The target is the zinc-dependent sulfurtransferase SufU from Verrucomicrobiota.

Target sequence: MEIEELYQEVILDHSRRPRNFGELPDAAVRVHGDNPACGDEIHLAVKFDAGGGLEDIKFTGRGCAISQASASLMTMKLKGKSRKEAVEMLHAFHDLVTNDAGDASKPLGDLRVMKGVRNFPQRVKCAMLPWRAVEQAFEQGAGEATVSTEPT

Starting binder sequence: SERKEFLEFLKKRIEELEKVIRKALKEGASPSEIAKKIKEAFRKYAKEAKKRPYLGSFAYFINRDIFHVVVDKLGLDEKLAHEISKEIFRR

Predicted complex (target, then binder):
Amino acid sequence: MEIEELYQEVILDHSRRPRNFGELPDAAVRVHGDNPACGDEIHLAVKFDAGGGLEDIKFTGRGCAISQASASLMTMKLKGKSRKEAVEMLHAFHDLVTNDAGDASKPLGDLRVMKGVRNFPQRVKCAMLPWRAVEQAFEQGAGEATVSTEPT
Amino acid sequence: SERKEFLEFLKKRIEELEKVIRKALKEGASPSEIAKKIKEAFRKYAKEAKKRPYLGSFAYFINRDIFHVVVDKLGLDEKLAHEISKEIFRR
Repeated sequence: MEIEELYQEVILDHSRRPRNFGELPDAAVRVHGDNPACGDEIHLAVKFDAGGGLEDIKFTGRGCAISQASASLMTMKLKGKSRKEAVEMLHAFHDLVTNDAGDASKPLGDLRVMKGVRNFPQRVKCAMLPWRAVEQAFEQGAGEATVSTEPT
Repeated sequence: SERKEFLEFLKKRIEELEKVIRKALKEGASPSEIAKKIKEAFRKYAKEAKKRPYLGSFAYFINRDIFHVVVDKLGLDEKLAHEISKEIFRR
């Protein structure tokens, strides 16, 4: 399978110039996520609104183009979303990168550029890393947590 | 185009790294020995990327992409790939 499908212009842009990259001093929860198979890592910081949705979200970290672009795109899509909406988008994105069904019902927008990941199974963990960190942030609620893409 | 430049660089480095790993595996190299050879290649690749303005913006992480693609293309065992990556991306 050709890597051209994987390294689309949007992915290159978001990996070299990630949006919402930086610290969030007033974060309610911080999650350190890692993918031990490749050394990718993310430090996610989330501030919740009164309803438990995502008021603000930022990240730092070191990772491949796929994990960085996924994090950048994710933060843009999830800011302002409720917990329910964020979880629904997580599932839609996971379906996009793990199967060949092009019938994901949610509007994924620029996230659809990442469909090429389905052809590189080891890169699914890269793409999902920031989303697993968000999932853990909701589970944790406050303070600090860790999450790993590696099976236990 | 700038994307074309990225893709050409990536493809060339993937081919080179694939050969390095295949040779090391054929020779019975340990994960640590393979990691050492990869680190040497990665220094070269990062240095080459930094010579070009567009590629230079990827220099600090492009080796992760090269490694990922090679692992997928070779079908490396997950535990082996994990051991190697701990050595090459540690610190």

All structures and binding outcomes described here were computed, and none was measured.

Trial 1 introduced Tyr54Ser + Phe61Leu into the binder and was predicted to be neutral. Ser54 gave up the tyrosine's contact with target Arg16, while Leu61 kept target Ser15 and Ala65 but lost Cys64. Neither aromatic ring seemed essential, and the starting design stayed.

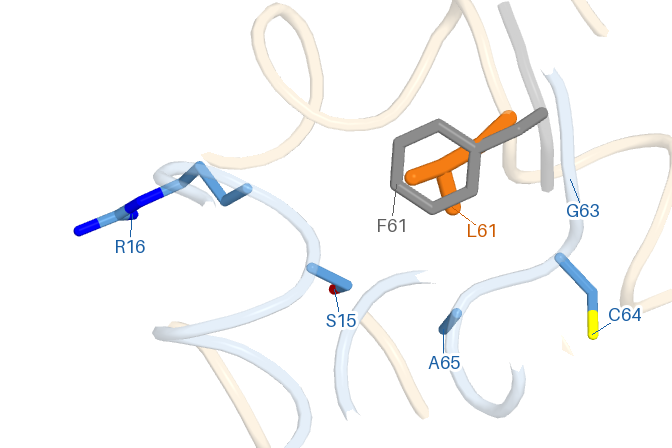
Phe61Leu near target Ser15, Cys64 and Ala65, with the old side chain gray, the new one orange and target residues blue. Throughout, dashed lines are the polar contacts of just the one model drawn; the text counts only contacts that most of the models share.

In trial 2, Val71Glu + Phe89Ile weakened the modelled interaction. Glu71 formed a salt bridge with target Arg123, but binder Asp65 lost its own bridge to that arginine, and the smaller Ile89 no longer reached target Cys38. The new charge pair may only have displaced an old one.

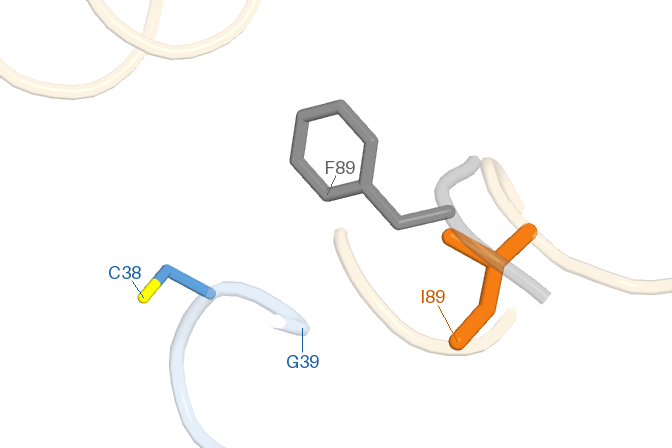
Phe89Ile beside target Cys38 and Gly39.

Trial 3, Phe6Thr + Leu10Arg, had a strongly negative predicted effect. In the binder's first helix, Phe6 had rested against target Tyr7 and Leu12, and Leu10 against Ile3 and Tyr7. The variant could not be placed reliably, plausibly because a small polar group and a charge suited this hydrophobic patch poorly.

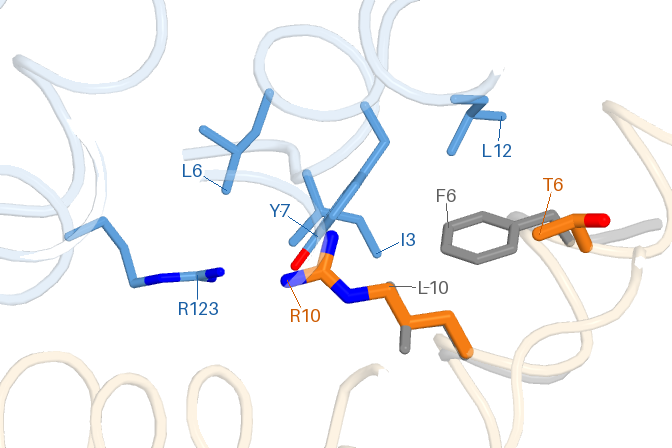
Phe6Thr + Leu10Arg laid onto the earlier design's pose, near target Ile3, Tyr7 and Leu12.

With Phe6Trp + His82Ala in trial 4, the modelled interaction got stronger. Trp6 met the same target Tyr7 and Leu12 with a broader ring, while Ala82 only grazed target Pro36, where the histidine had rested. Target Arg123 traded its salt bridge with binder Asp65 for one with Asp72. Better hydrophobic coverage may have helped, though neither mutation was tested alone. Both were carried forward in the best design so far.

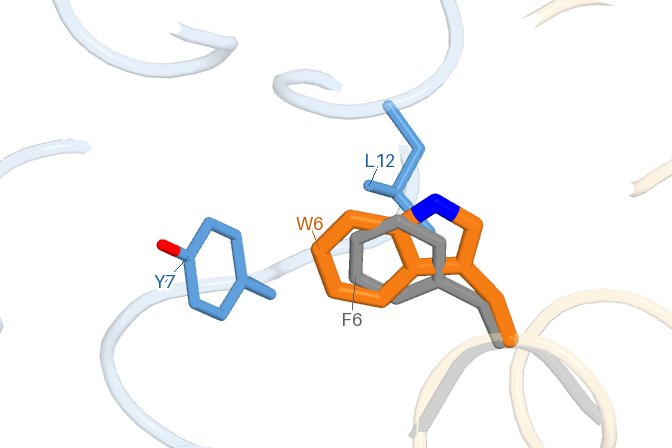
Phe6Trp with target Tyr7 and Leu12.

Leu7Tyr + Asp72Asn, in trial 5, was predicted to be highly deleterious. Binder Tyr7 hydrogen-bonded to the backbone of target Tyr7 but left Ile3, and binder Arg3 lost its hydrogen bonds to the backbone of target Glu4 and Tyr7. Uncharged Asn72 turned from target Phe120 and Arg123 to Gln122. The new hydrogen bonds apparently could not repay those losses.

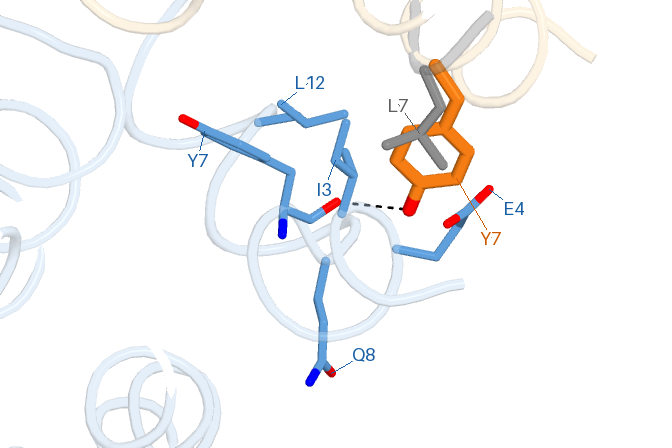
Leu7Tyr among target Ile3, Glu4 and Tyr7.

The predicted effect of trial 6, Trp6Tyr + Asp72Glu, was negative. Tyr6 still touched target Tyr7 and Leu12, with a smaller, more polar ring. Glu72 kept the negative charge yet lost the salt bridge to target Arg123, suggesting that side-chain length mattered there too.

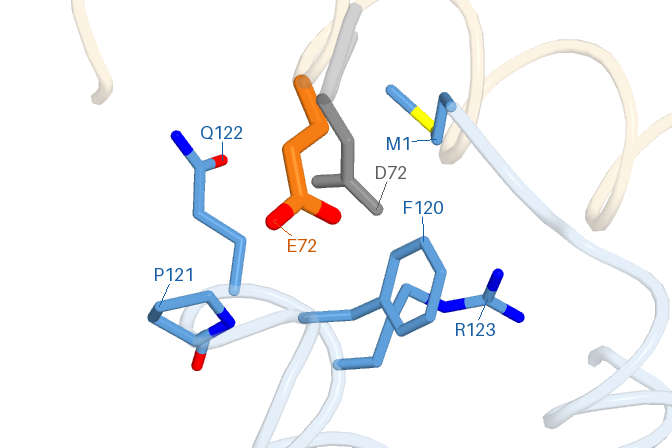
Asp72Glu near target Phe120, Gln122 and Arg123.

Trial 7 tried Val69Met + Arg91Trp, and the modelled interaction was essentially unchanged. Met69 reached beyond target Ile3 and Tyr7 to Leu6, Phe120 and Arg123. Trp91 removed a like-charge encounter with target Arg62 and lay against Gly39 and Glu41. Binder Leu10 and Lys11 lost target Ile3, however, perhaps cancelling the gains. The pair was not kept.

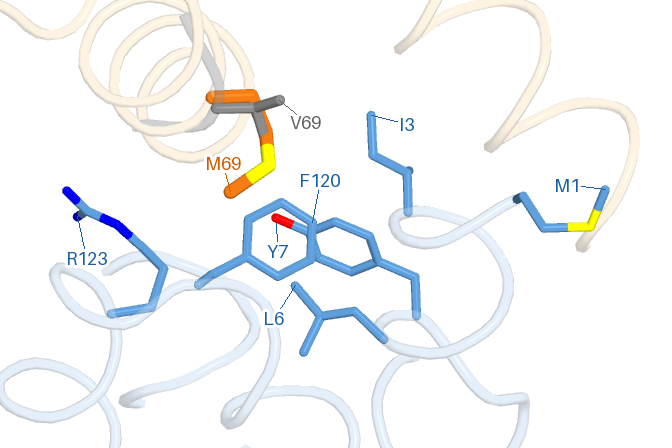
Val69Met among target Ile3, Leu6, Tyr7, Phe120 and Arg123.

Val69Ile + Ser85Asp made the modelled interaction weaker in trial 8. Ile69 added a contact with target Phe120, but Asp85 lost the serine's hydrogen bond to the backbone of target Ala37. An aspartate cannot donate a hydrogen bond as a hydroxyl does, which may explain the cost.

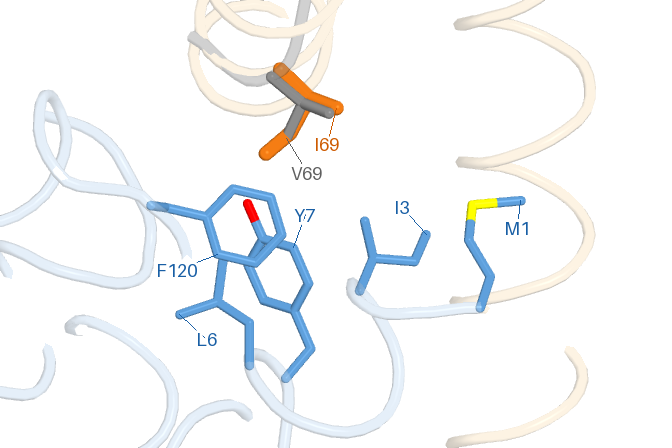
Val69Ile near target Ile3, Tyr7 and Phe120.

For trial 9, Ser57Met + Asp65Leu, the predicted effect was severely negative. No dependable binding arrangement emerged. Ser57 had only brushed target Arg16, whereas Asp65 had hydrogen-bonded to target Tyr7 and the backbone of Ala65. Leucine can make neither bond, so it was the likelier cause.

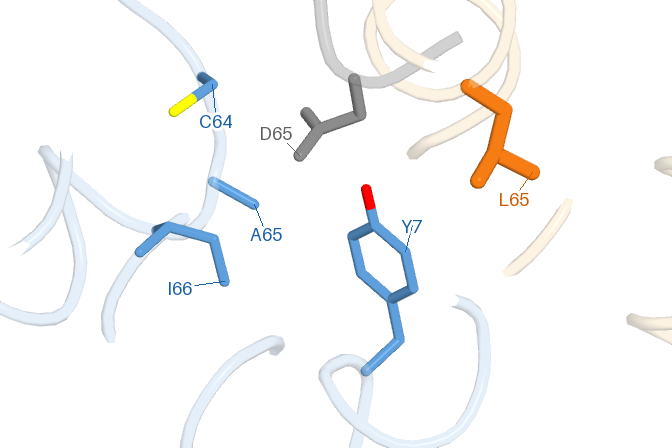
Asp65Leu with target Tyr7, Cys64 and Ala65.

Trial 10, Ser57Glu + Phe58Met, was predicted to be beneficial. Glu57 lay along target Arg16 and formed a salt bridge with it, while Met58 kept Arg16 but released Leu12. Binder Glu2 also paired with Arg16, and binder Tyr60 gained a hydrogen bond to the backbone of target Gly63. Charge complementarity was a plausible explanation, although the mutations were not separated. Both joined Trp6 and Ala82 in the best design so far.

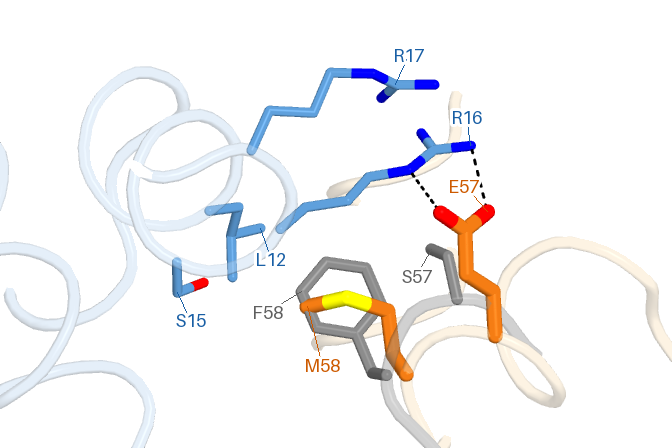
Ser57Glu + Phe58Met near target Leu12, Ser15 and Arg16.

In trial 11, Trp6Pro + Ser85Thr left the modelled interaction much weaker. Thr85 preserved the hydrogen bond to the backbone of target Ala37. Pro6 kept target Leu12 but lost Tyr7, and binder Glu2 parted from target Arg16. Proline removes the ring and tends to distort helices, so it probably did most of the damage.

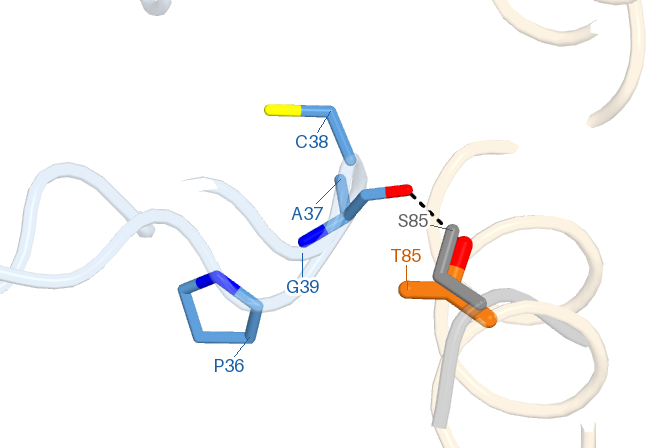
Ser85Thr beside target Ala37 and Cys38.

His68Arg + Phe89Tyr was predicted to be deleterious in trial 12. Tyr89 settled against target Cys38 and Gly39. Arg68 exchanged the histidine's hydrogen bond to the backbone of target Cys38 for bonds to Ala37 and Gln122, and brought positive charge close to Arg123. Salt bridges from binder Arg64 to target Asp40 and binder Asp72 to target Arg123 disappeared, suggesting a disturbed charge network.

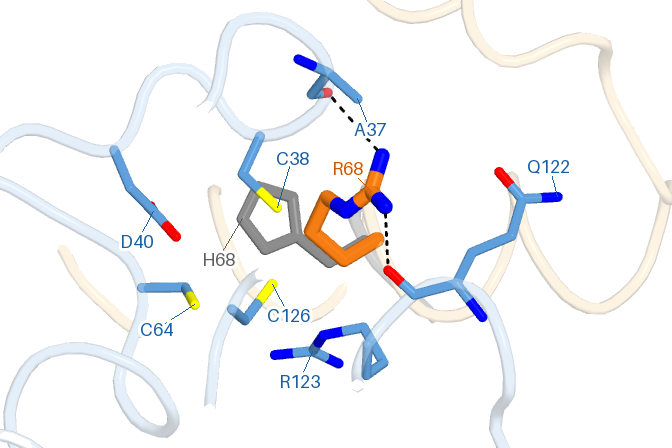
His68Arg among target Ala37, Cys38, Gln122 and Arg123.

Trial 13, Phe61Ile + Glu78Asp, had no clear predicted effect. Ile61 retained target Cys64 and Ala65 while losing Ser15 and Gln68, again suggesting that an aliphatic group could serve here. Asp78 kept the salt bridge to target Lys125. Neither mutation was adopted.

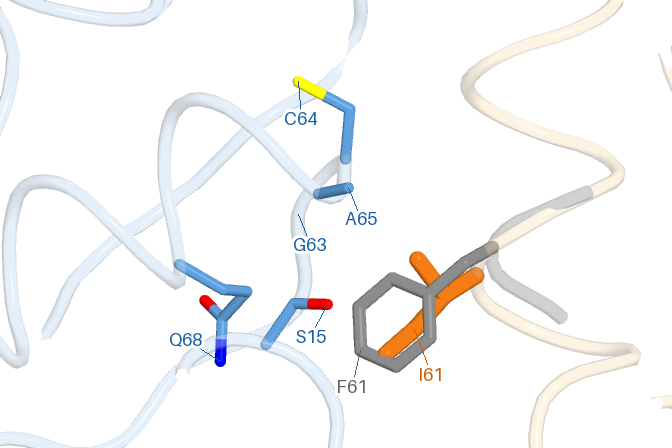
Phe61Ile near target Ser15, Cys64, Ala65 and Gln68.

The modelled interaction weakened sharply with Arg3Gly + Arg64Leu in trial 14. Gly3 lost the arginine's hydrogen bonds to the backbone of target Glu4 and Tyr7. Leu64 stayed against target Gly63 and Cys64 but forfeited the salt bridge to Asp40 and the hydrogen bond to the backbone of Gly39. Either loss could have driven the result.

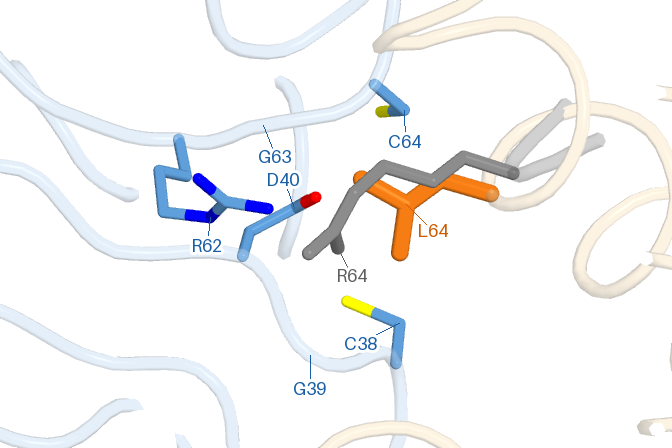
Arg64Leu with target Gly39, Asp40, Gly63 and Cys64.

Ile21Val + Glu78Asp, in trial 15, was predicted to be neutral. Binder position 21 had no lasting target contact with either residue. Asp78 again paired with target Lys125, though it also lay near the like-charged Glu150. Either acid seemed adequate, and the best design so far stood.

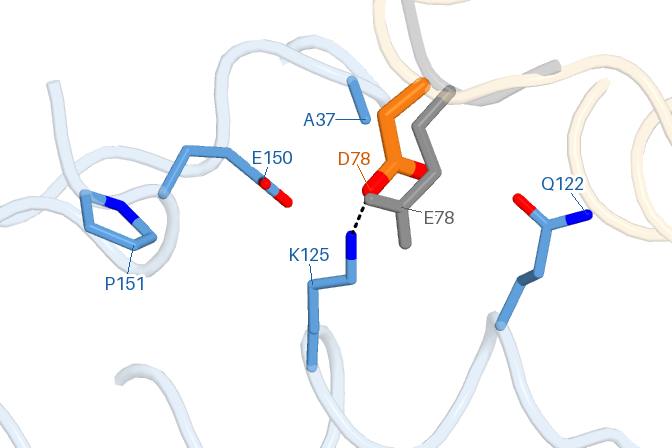
Glu78Asp near target Ala37, Lys125 and Glu150.

Trial 16 combined Glu2Leu + Arg64Pro, with a negative predicted effect. Leu2 could not maintain the salt bridge to target Arg16. Pro64, placed within a helix, still touched target Gly63 and Cys64 but, like leucine before it, lost the polar links to Gly39 and Asp40. Nonpolar contact apparently did not replace charge pairing.

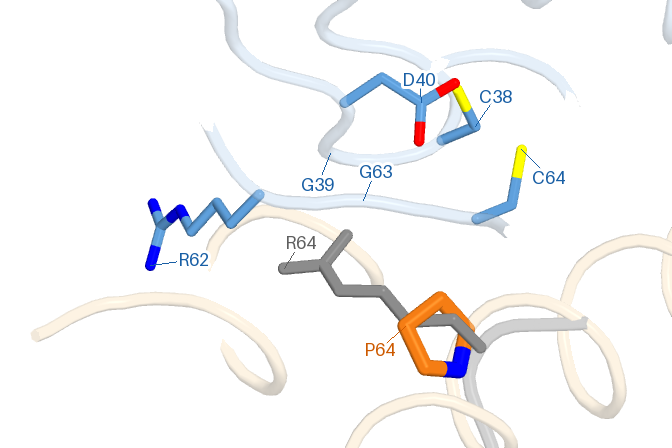
Arg64Pro near target Gly39, Asp40, Gly63 and Cys64.

The best design overall was that of trial 10, carrying Phe6Trp + Ser57Glu + Phe58Met + His82Ala. Its modelled interaction was stronger than that of the starting design, and its interface was predicted with confidence.

Final binder sequence: SERKEWLEFLKKRIEELEKVIRKALKEGASPSEIAKKIKEAFRKYAKEAKKRPYLGEMAYFINRDIFHVVVDKLGLDEKLAAEISKEIFRR

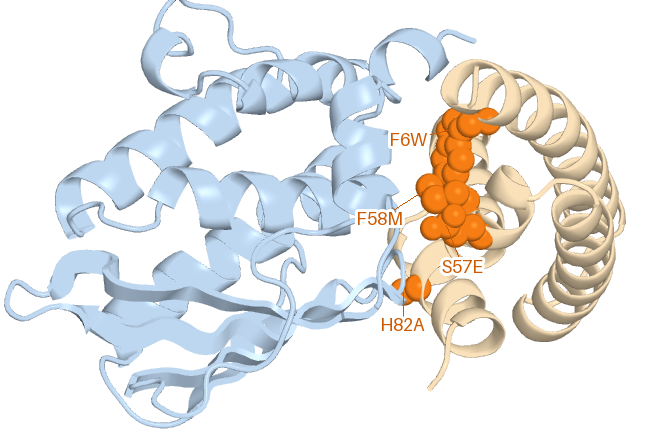
The whole final complex, with the target pale blue, the binder pale orange and side chains that differ from the start as orange spheres.

Because mutations came in pairs, the preferences of single positions remain inferences. The predictions favor hydrophobic cover for target Ile3, Tyr7 and Leu12, supplied by a large aromatic at binder position 6, preferably tryptophan, and leucines at 7 and 10. They also favor specific polar partners: binder Glu2 and Glu57 for target Arg16, Arg64 for Asp40, Asp72 for Arg123, and either acid at 78 for Lys125. Binder Arg3, Asp65, His68 and Ser85 provide hydrogen bonds to the target's backbone that appear worth keeping.

Binder position 61 tolerated smaller hydrophobic residues, and extra contacts at 69 brought no predicted gain in the pairs tried. The predictions argue against small or charged residues on the hydrophobic patch, proline in the contacting helices, added positive charge beside target Arg123, and nonpolar replacements for binder Arg64 or Asp65.